# Tuning a minibinder against a nitroreductase domain

The target is a nitroreductase domain-containing protein from Peptostreptococcaceae, and the binder is a helical minibinder of 63 residues. All structures and binding effects here are inferred by computation, not observed in experiments.

Target sequence: MIKDLVKRSRSYRVFDENYKLDRKDLVELIDLTRFCPCGKNGQYLRFIPIYKEEVLKQIYPYLAWAAYLKDWSGPVEGERPTGIILVVSKEGSLTDPILACDMGIASQAIMLGAVEKNLGGCMIRALNRKKIAEVLNLSDDYIIHIALAIGKPAQEVIVEDIHEGDDVKYWMDDDKTHHVPKIVLHELIVE

Starting binder: REFTPEEQQYIEDSIEEIQEEAKRRGIGGIDERIEKRLAFAKTFDDYEEVLMMLRDLVLIDFS

Here is the predicted structure of the unmutated complex.
């Protein structure tokens, strides 16, 4: 049950752009965040669902993808995510440790919910905040923390077992199969 | 194109930081990505936003 969802919740970067998402799809995912723990129960995070094709097209250029894939600059037309959830707040800063924890918890809940619906996503911190805010006519009061790209995955992602000290860099094959190294369980446990 | 000395120093320091961190992490192609993303930046604010985005790319990349 939960282990299957977590194993299937990969950072997908290639999607079926013909699989459209609507506001209800994204709002159902955002609903999960109400039940997440957050620092001091402050509930500082807010969420912007983006699903309209004309808006998505204006945002895609302002996302940066996959640091380790030097020859790949992100999904092309036909492979792009069909939903984006922006995680924002009116207070705090990009370096606020409470908001960083809250953001991680809420974002993972959304991604697990997406996998349960046979969707998938990618958490993208590398984004042009000013340009995205301009596209959305978003008030200067909001801080954009992270973008959650969501869609129907059109990419196989394989977890590769490695040991501590091994190369942790992910890579992508010519057929867009993605490989992610993960340290074996017994080496994550401090005895 | 004409930035204050402080703005120019920020740009130069940010590029150097991104390059050093990319090298430390084994991230290839960073110079090309910097050049491509900055190609359309006109104002200092444009540069600052692109450099912040690239800094996040080399430092925080969920997988």
């Amino acid at each position: 049950m939960i282990k299957d969802l977590v194993k299937r919740s990969r950072s997908y970067r290639v999607f079926d752009e013909n699989y459209k998402l609507d506001r209800k799809d994204l709002v159902e995912l955002i609903d999960l965040t109400r039940f997440c723990p957050c620092g001091k129960n402050g509930q500082y995070l807010r969420f912007i669902p983006i699903y309209k094709e004309e808006v998505l097209k204006q945002i895609y250029p302002y996302l940066a993808w996959a640091a380790y894939l030097k020859d790949w600059s992100g999904p092309v037309e036909g492979e792009r995510p069909t939903g984006i959830i922006l995680v924002v707040s009116k207070e705090g800063s990009l370096t606020d440790p409470i908001l960083a924890c809250d953001m991680g918890i809420a974002s993972q809940a959304i991604m697990l919910g997406a996998v349960e619906k046979n969707l998938g996503g990618c958490m993208i911190r590398a984004l042009n905040r000013k340009k995205i805010a301009e596209v959305l006519n978003l008030s200067d009061d909001y801080i954009i923390h992270i973008a959650l790209a969501i869609g129907k995955p059109a990419q196989e992602v394989i977890v590769e077992d490695i040991h501590e000290g091994d190369d942790v860099k992910y890579w992508m094959d010519d057929d867009k199969t993605h490989h992610v190294p993960k340290i074996v369980l017994h080496e994550l446990i401090v005895e | 194109r004409e930035f204050t000395p402080e703005e120019q120093q920020y740009i130069e320091d940010s590029i150097e930081e991104i390059q050093e961190e990319a090298k430390r992490r084994g991230i290839g192609g960073i110079d090309e990505r910097i050049e491509k993303r900055l190609a359309f930046a006109k104002t200092f604010d444009d540069y600052e936003e692109v450099l912040m985005m690239l800094r996040d790319l080399v430092l925080i990349d969920f997988s």

The site is mostly loops. It includes the target's stretch from Pro61 to Ser73, a segment from Met123 to Lys131 that is rich in positive charge, and a patch around Arg13, Tyr170 and Lys182. The binder meets it with its third helix, its C-terminal tail and a few earlier residues. Each design is built on the best so far, the baseline, and compared with it.

## 1. S63D

The binder's last residue, Ser63, hydrogen-bonds to the target's Arg13, rests on Tyr170 and reaches Lys182 through its backbone. Changing it to aspartate is expected to help, and S63D enters the baseline.

Asp63 touches Val180 and forms a salt bridge with Lys182. A compact side chain probably fits this spot, with the charge a possible bonus beside lysine.

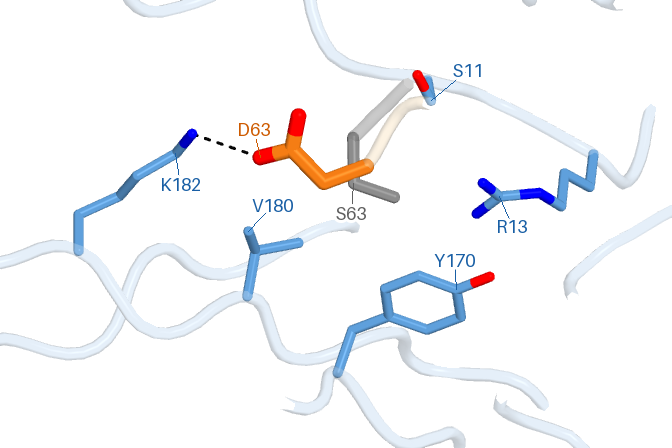
S63D near the target's Arg13, Tyr170, Val180 and Lys182, with the old side chain in gray, the new one in orange and target residues in blue. These views use one predicted model apiece and draw its polar contacts as dashes; only those that persist from model to model count as bonds in the text.

## 2. R25L and D63H

Arg25, in the binder's first helix, only grazes the target's Tyr68 and Lys169, while Asp63 pairs with Lys182. With leucine and histidine in their places, the design ranks far worse.

Leu25 stays just as peripheral. His63 lies against Tyr170 and Val180 but forms no salt bridge. A ring may be awkward at the tail, though either mutation could be responsible.

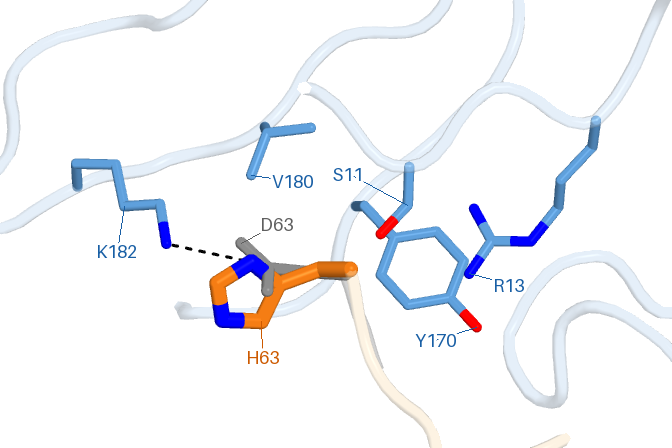
D63H with the target's Arg13, Tyr170, Val180 and Lys182.

## 3. F62P and D63S

The binder's Phe62 sits against the target's Met123 and Ile146, and its backbone bonds to Arg13. Here it becomes proline, and Asp63, the partner of Lys182, returns to serine. The predicted effect is strongly negative.

Pro62 keeps Met123 and Arg13 but loses Ile146, and Ser63 makes only faint contacts. Undoing S63D probably costs something, and proline's rigid backbone may add to it.

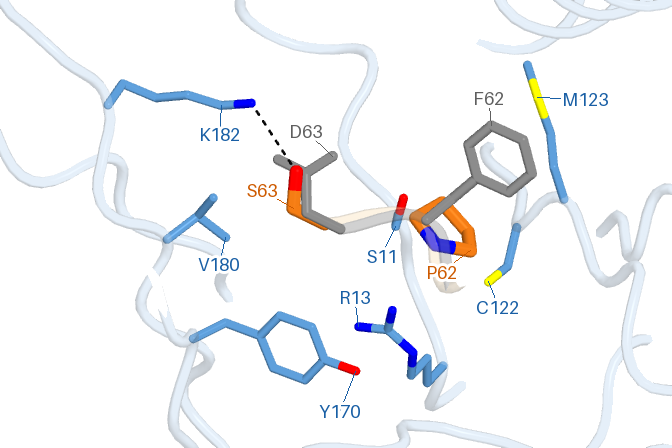
F62P and D63S among the target's Ser11, Arg13, Met123, Tyr170 and Lys182.

## 4. D63F

This time Asp63, with its contacts to the target's Val180 and Lys182, is replaced by phenylalanine and nothing else changes. The mutation is predicted to destabilize the complex substantially.

Phe63 leans on Ser11 instead, and the neighboring Phe62 loses its backbone bond to Arg13. A large ring seems to push the tail out of its seat.

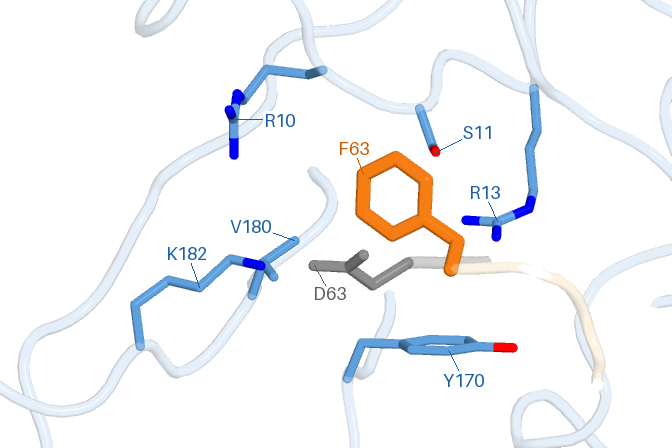
D63F with the target's Ser11, Arg13, Val180 and Lys182.

## 5. F40D and F62I

The binder's Phe40 lies in a loop with no lasting target contact, and Phe62 touches the target's Met123, Ile146 and Arg13. Aspartate at 40 and isoleucine at 62 rank better, so both are carried forward.

Asp40 also stays clear of the target, and Ile62 keeps only Met123. Elsewhere, the binder's Arg33 trades a backbone bond to Ala67 for bonds to Trp65 and Trp72. The contacts offer no clear explanation, and neither mutation can be credited alone.

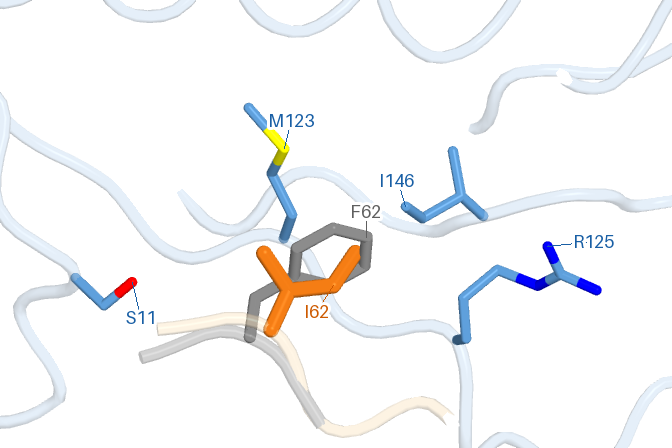
F62I beside the target's Ser11, Met123, Arg125 and Ile146.

## 6. M53I

Met53, on the binder's third helix, nestles among the target's Ala64, Ala126, Leu127 and Asn128. Swapping in isoleucine is expected to hurt badly.

The binder adopts a different pose, with Ile53 against Thr95. Methionine is long and flexible, whereas isoleucine branches next to the backbone and probably cannot reach into the same space. Being hydrophobic is apparently not enough here.

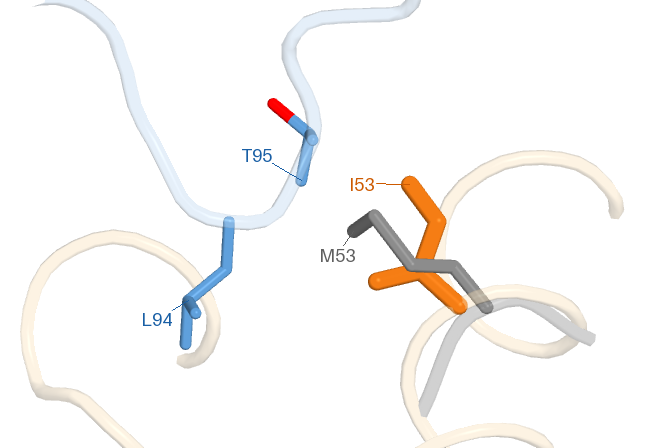
M53I near the target's Leu94 and Thr95, with the old binder overlaid on the new pose.

## 7. E49N and I60F

On the same helix, Glu49 rests against the target's Lys130 and Ile60 against Arg125. Asparagine and phenylalanine at these positions are predicted to stabilize the complex, and both join the baseline.

Asn49 adds a hydrogen bond to the backbone of Lys130, and Phe60 lies on Arg125, a favorable kind of partner for an aromatic ring. The binder's Asp45 and Asp56 gain salt bridges to Lys130 and Arg125, although Asp61 loses its bonds to Arg13 and Ala67. The helix may be better seated overall, through either mutation or both.

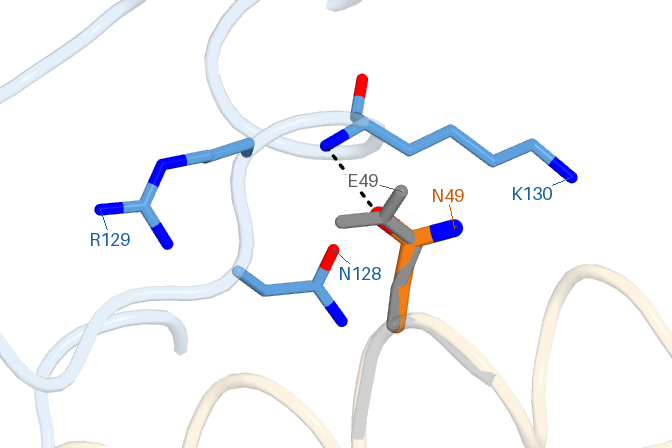
E49N with the target's Asn128, Arg129 and Lys130.

## 8. I27V and R37F

The binder's Ile27 touches the target's Ala67 and Tyr68. Arg37, in the second helix, bonds to the backbone of Pro61 and Leu63 and contacts Ala64. With valine and phenylalanine, the design ranks about the same, and the baseline stands.

Val27 keeps the same partners, while Phe37 retains only Ala64. Arginine's hydrogen bonds appear dispensable, at least when a ring takes over.

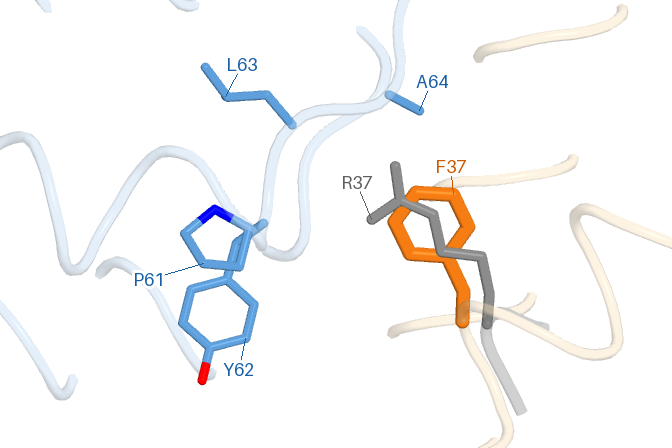
R37F next to the target's Pro61, Tyr62, Leu63 and Ala64.

## 9. G26Q and G29W

The binder's loop glycines Gly26 and Gly29 brush the target's Lys169 and Lys70, respectively. They become glutamine and tryptophan, and the predicted effect is negative by a wide margin.

Yet the contacts grow: Gln26 meets Lys169, Trp29 covers Tyr68, Leu69 and Lys70, and the tail gains bonds. None of this explains the loss. One or both glycines may allow a backbone turn that larger residues resist.

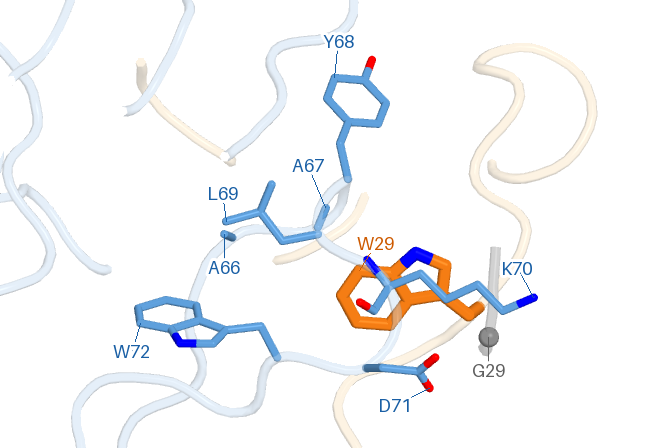
G29W alongside the target's Tyr68, Leu69 and Lys70.

## 10. G28E and D63A

The binder's Gly28 skims the target's Lys70. In the current baseline, Asp63 has a salt bridge to Arg13, hydrogen bonds to His178 and Lys182, and contact with Tyr170 and Val180. Glutamate at 28 with alanine at 63 is expected to make little difference and is not kept.

Glu28 lies against Lys70, Ala63 keeps only Tyr170, and the binder's Asp61 regains its bond to Ala67. These gains may offset a loss at the tail, or small size may matter more than charge at 63.

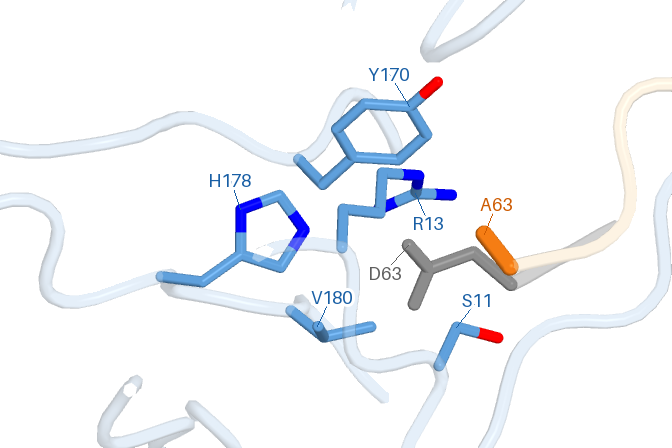
D63A with the target's Arg13, Tyr170, His178 and Val180.

## 11. G28W and D56Q

Gly28, at the fringe of the target's Lys70, now becomes tryptophan. Asp56, which touches Ala126 and forms salt bridges with Arg125 and Arg129, becomes glutamine. This design ranks worse.

Trp28 rests on Lys70, and Gln56 keeps only Ala126. Removing a negative charge from between two arginines is a plausible cause, though bulk in the loop could contribute.

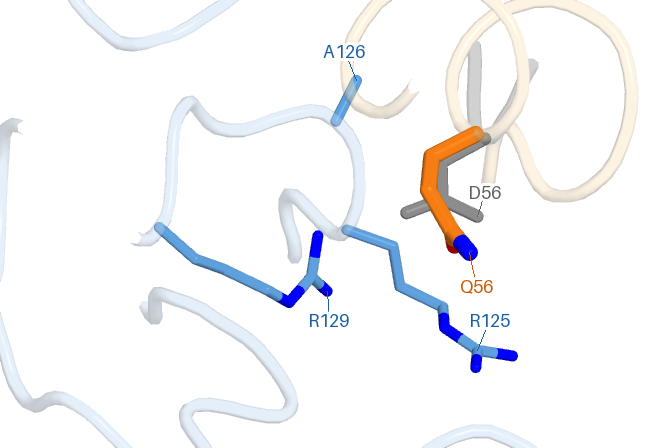
D56Q with the target's Arg125, Ala126 and Arg129.

## 12. E20A

Glu20, in the binder's first helix, has no persistent contact with the target. The predicted effect of alanine is neutral, so the baseline is unchanged.

Ala20 makes no contact either, and both residues are comfortable in a helix.

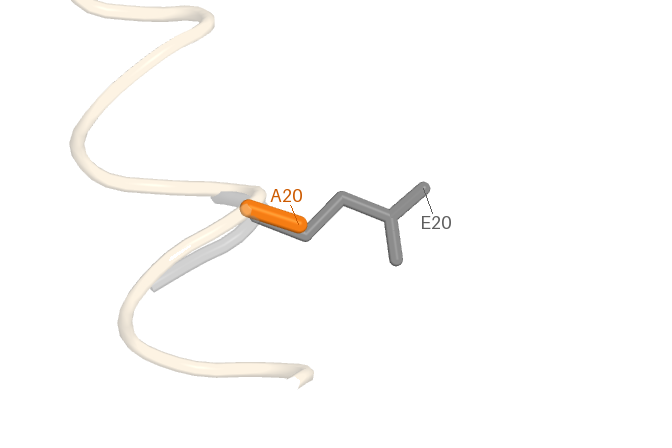
E20A, with no target residue near enough to draw.

## 13. I27V

Ile27, which sits against the target's Ala67 and Tyr68, is shortened to valine on its own. The design ranks level with the baseline, which keeps isoleucine.

Val27 touches the same residues, suggesting that the extra carbon adds little.

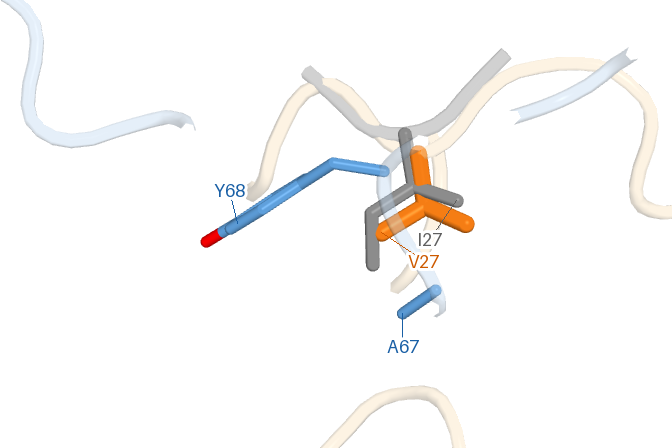
I27V against the target's Ala67 and Tyr68.

## 14. M52Q

The binder's Met52 makes only glancing contact with the target's Leu94. Glutamine is expected neither to help nor to hurt, and is not adopted.

Gln52 settles against Leu94. This position probably lies on the rim of the interface, where a polar chain of similar length serves equally well.

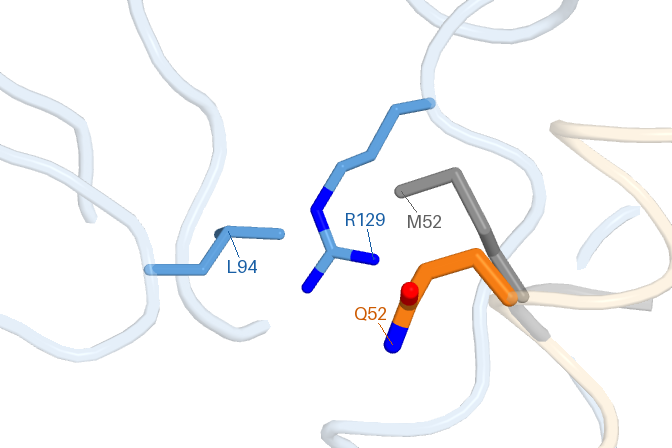
M52Q near the target's Leu94 and Arg129.

## 15. D45E

Asp45, early in the binder's third helix, forms a salt bridge with the target's Lys130. Lengthening it to glutamate is predicted to leave the complex about as stable, and aspartate stays.

Glu45 makes the same bridge, presumably because the flexible lysine can meet either length.

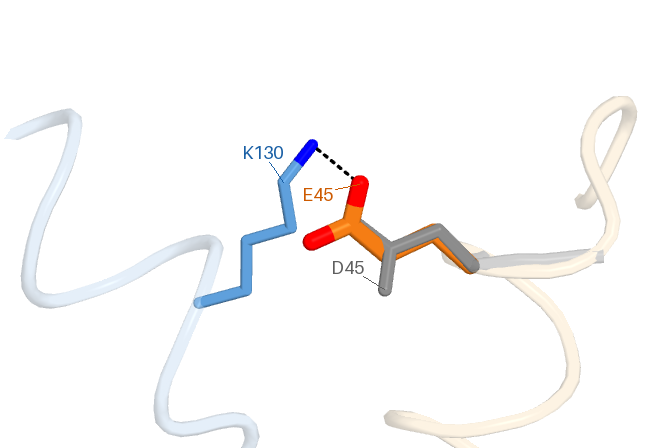
D45E beside the target's Lys130.

## 16. R37F

Arg37, with its bonds to the target's backbone at Pro61 and Leu63, now becomes phenylalanine alone. The ranking hardly moves, and the baseline retains arginine.

Phe37 gives up those bonds and keeps the contact with Ala64. Together with design 8, this suggests that covering Ala64 with a ring is about as useful.

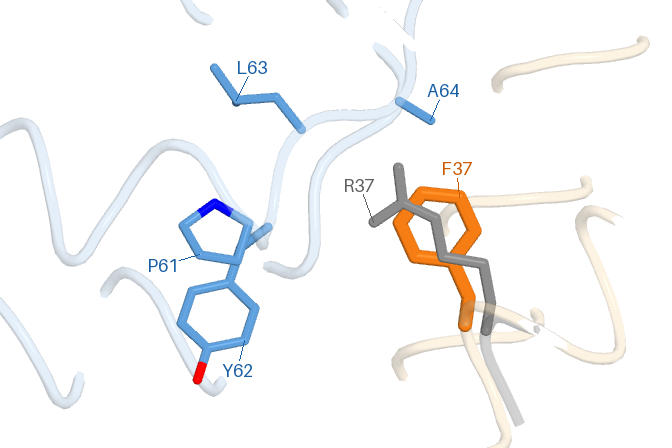
R37F with the target's loop from Pro61 to Ala64.

## 17. T43S and D46E

The binder's Thr43 just reaches the target's Lys130, and Asp46 forms a salt bridge with it. Serine and glutamate have no clear predicted effect, and neither is carried forward.

Ser43 loses touch with the target, while Glu46 pairs with Lys131 instead. One lysine seems as good a partner as the other.

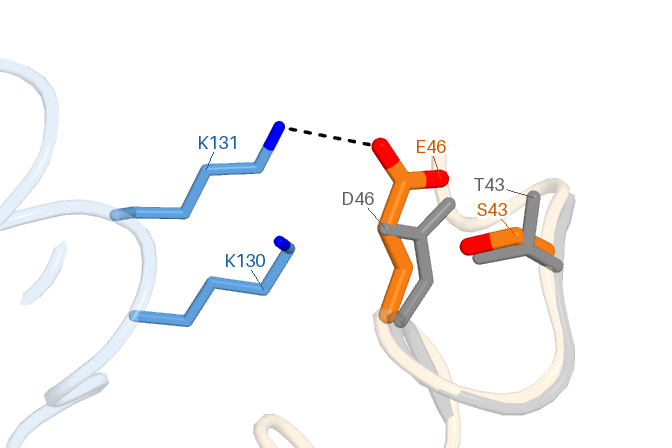
T43S and D46E near the target's Lys130 and Lys131.

## 18. D45G and N49Y

Both binder residues engage the target's Lys130, Asp45 by a salt bridge and Asn49 by a hydrogen bond to its backbone. With glycine and tyrosine, the design ranks about even, leaving the baseline in place.

Gly45 makes little contact, and Tyr49 lies along Arg129 and Lys130. The ring may compensate for the lost polar bonds, or those bonds may be worth little.

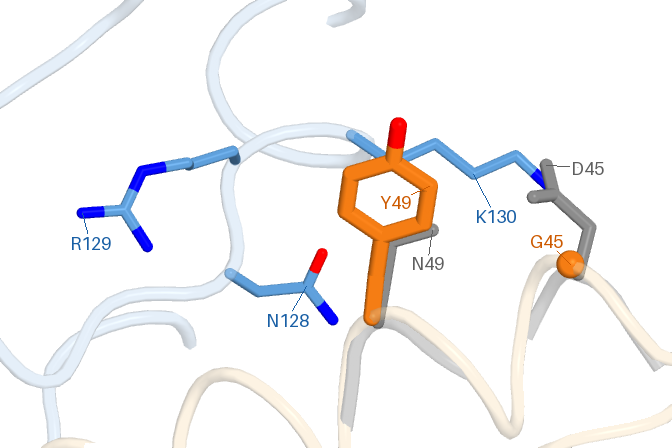
D45G and N49Y with the target's Asn128, Arg129 and Lys130.

## What this target wants

The best overall is design 7, which carries F40D, E49N, I60F, F62I and S63D. It ranks far better than the start, and its interface is predicted with confidence.

Final binder: REFTPEEQQYIEDSIEEIQEEAKRRGIGGIDERIEKRLADAKTFDDYENVLMMLRDLVLFDID

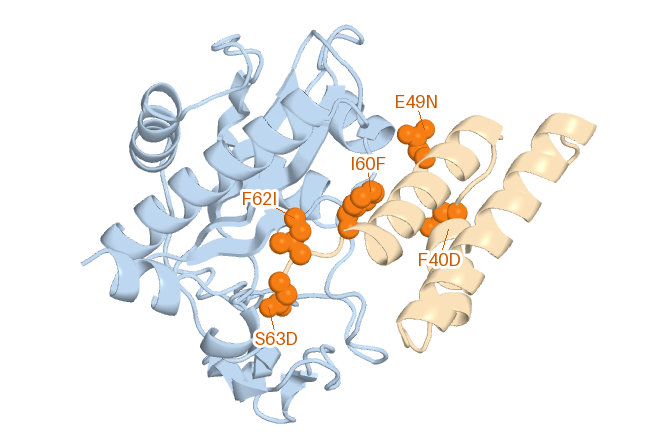
The whole final complex, with the target in pale blue, the binder in pale orange and side chains that differ from the start as orange spheres.

The predictions favor an interface built around the binder's third helix. Position 53 prefers methionine's long, unbranched chain between the target's Ala64 and the Ala126 to Asn128 loop. An acid at 56 is worth keeping for Arg125 and Arg129. Asn49 against Lys130 and Phe60 against Arg125 are favored as a pair. The binder's Arg33, Leu57 and Asp61 also contact the target's loops, but were never varied.

At the tail, the models favor a small residue at 63, with aspartate the best supported, and accept isoleucine at 62 against Met123. The edges are more forgiving: valine at 27, phenylalanine at 37, glutamine at 52 and either acid at 45 or 46 all leave predicted binding about the same.

The clearest things to avoid are isoleucine at 53 and a bulky ring at 63. Proline at 62, a neutral residue at 56 and larger replacements for Gly26 and Gly29 also warrant caution, although each was tested only alongside another mutation.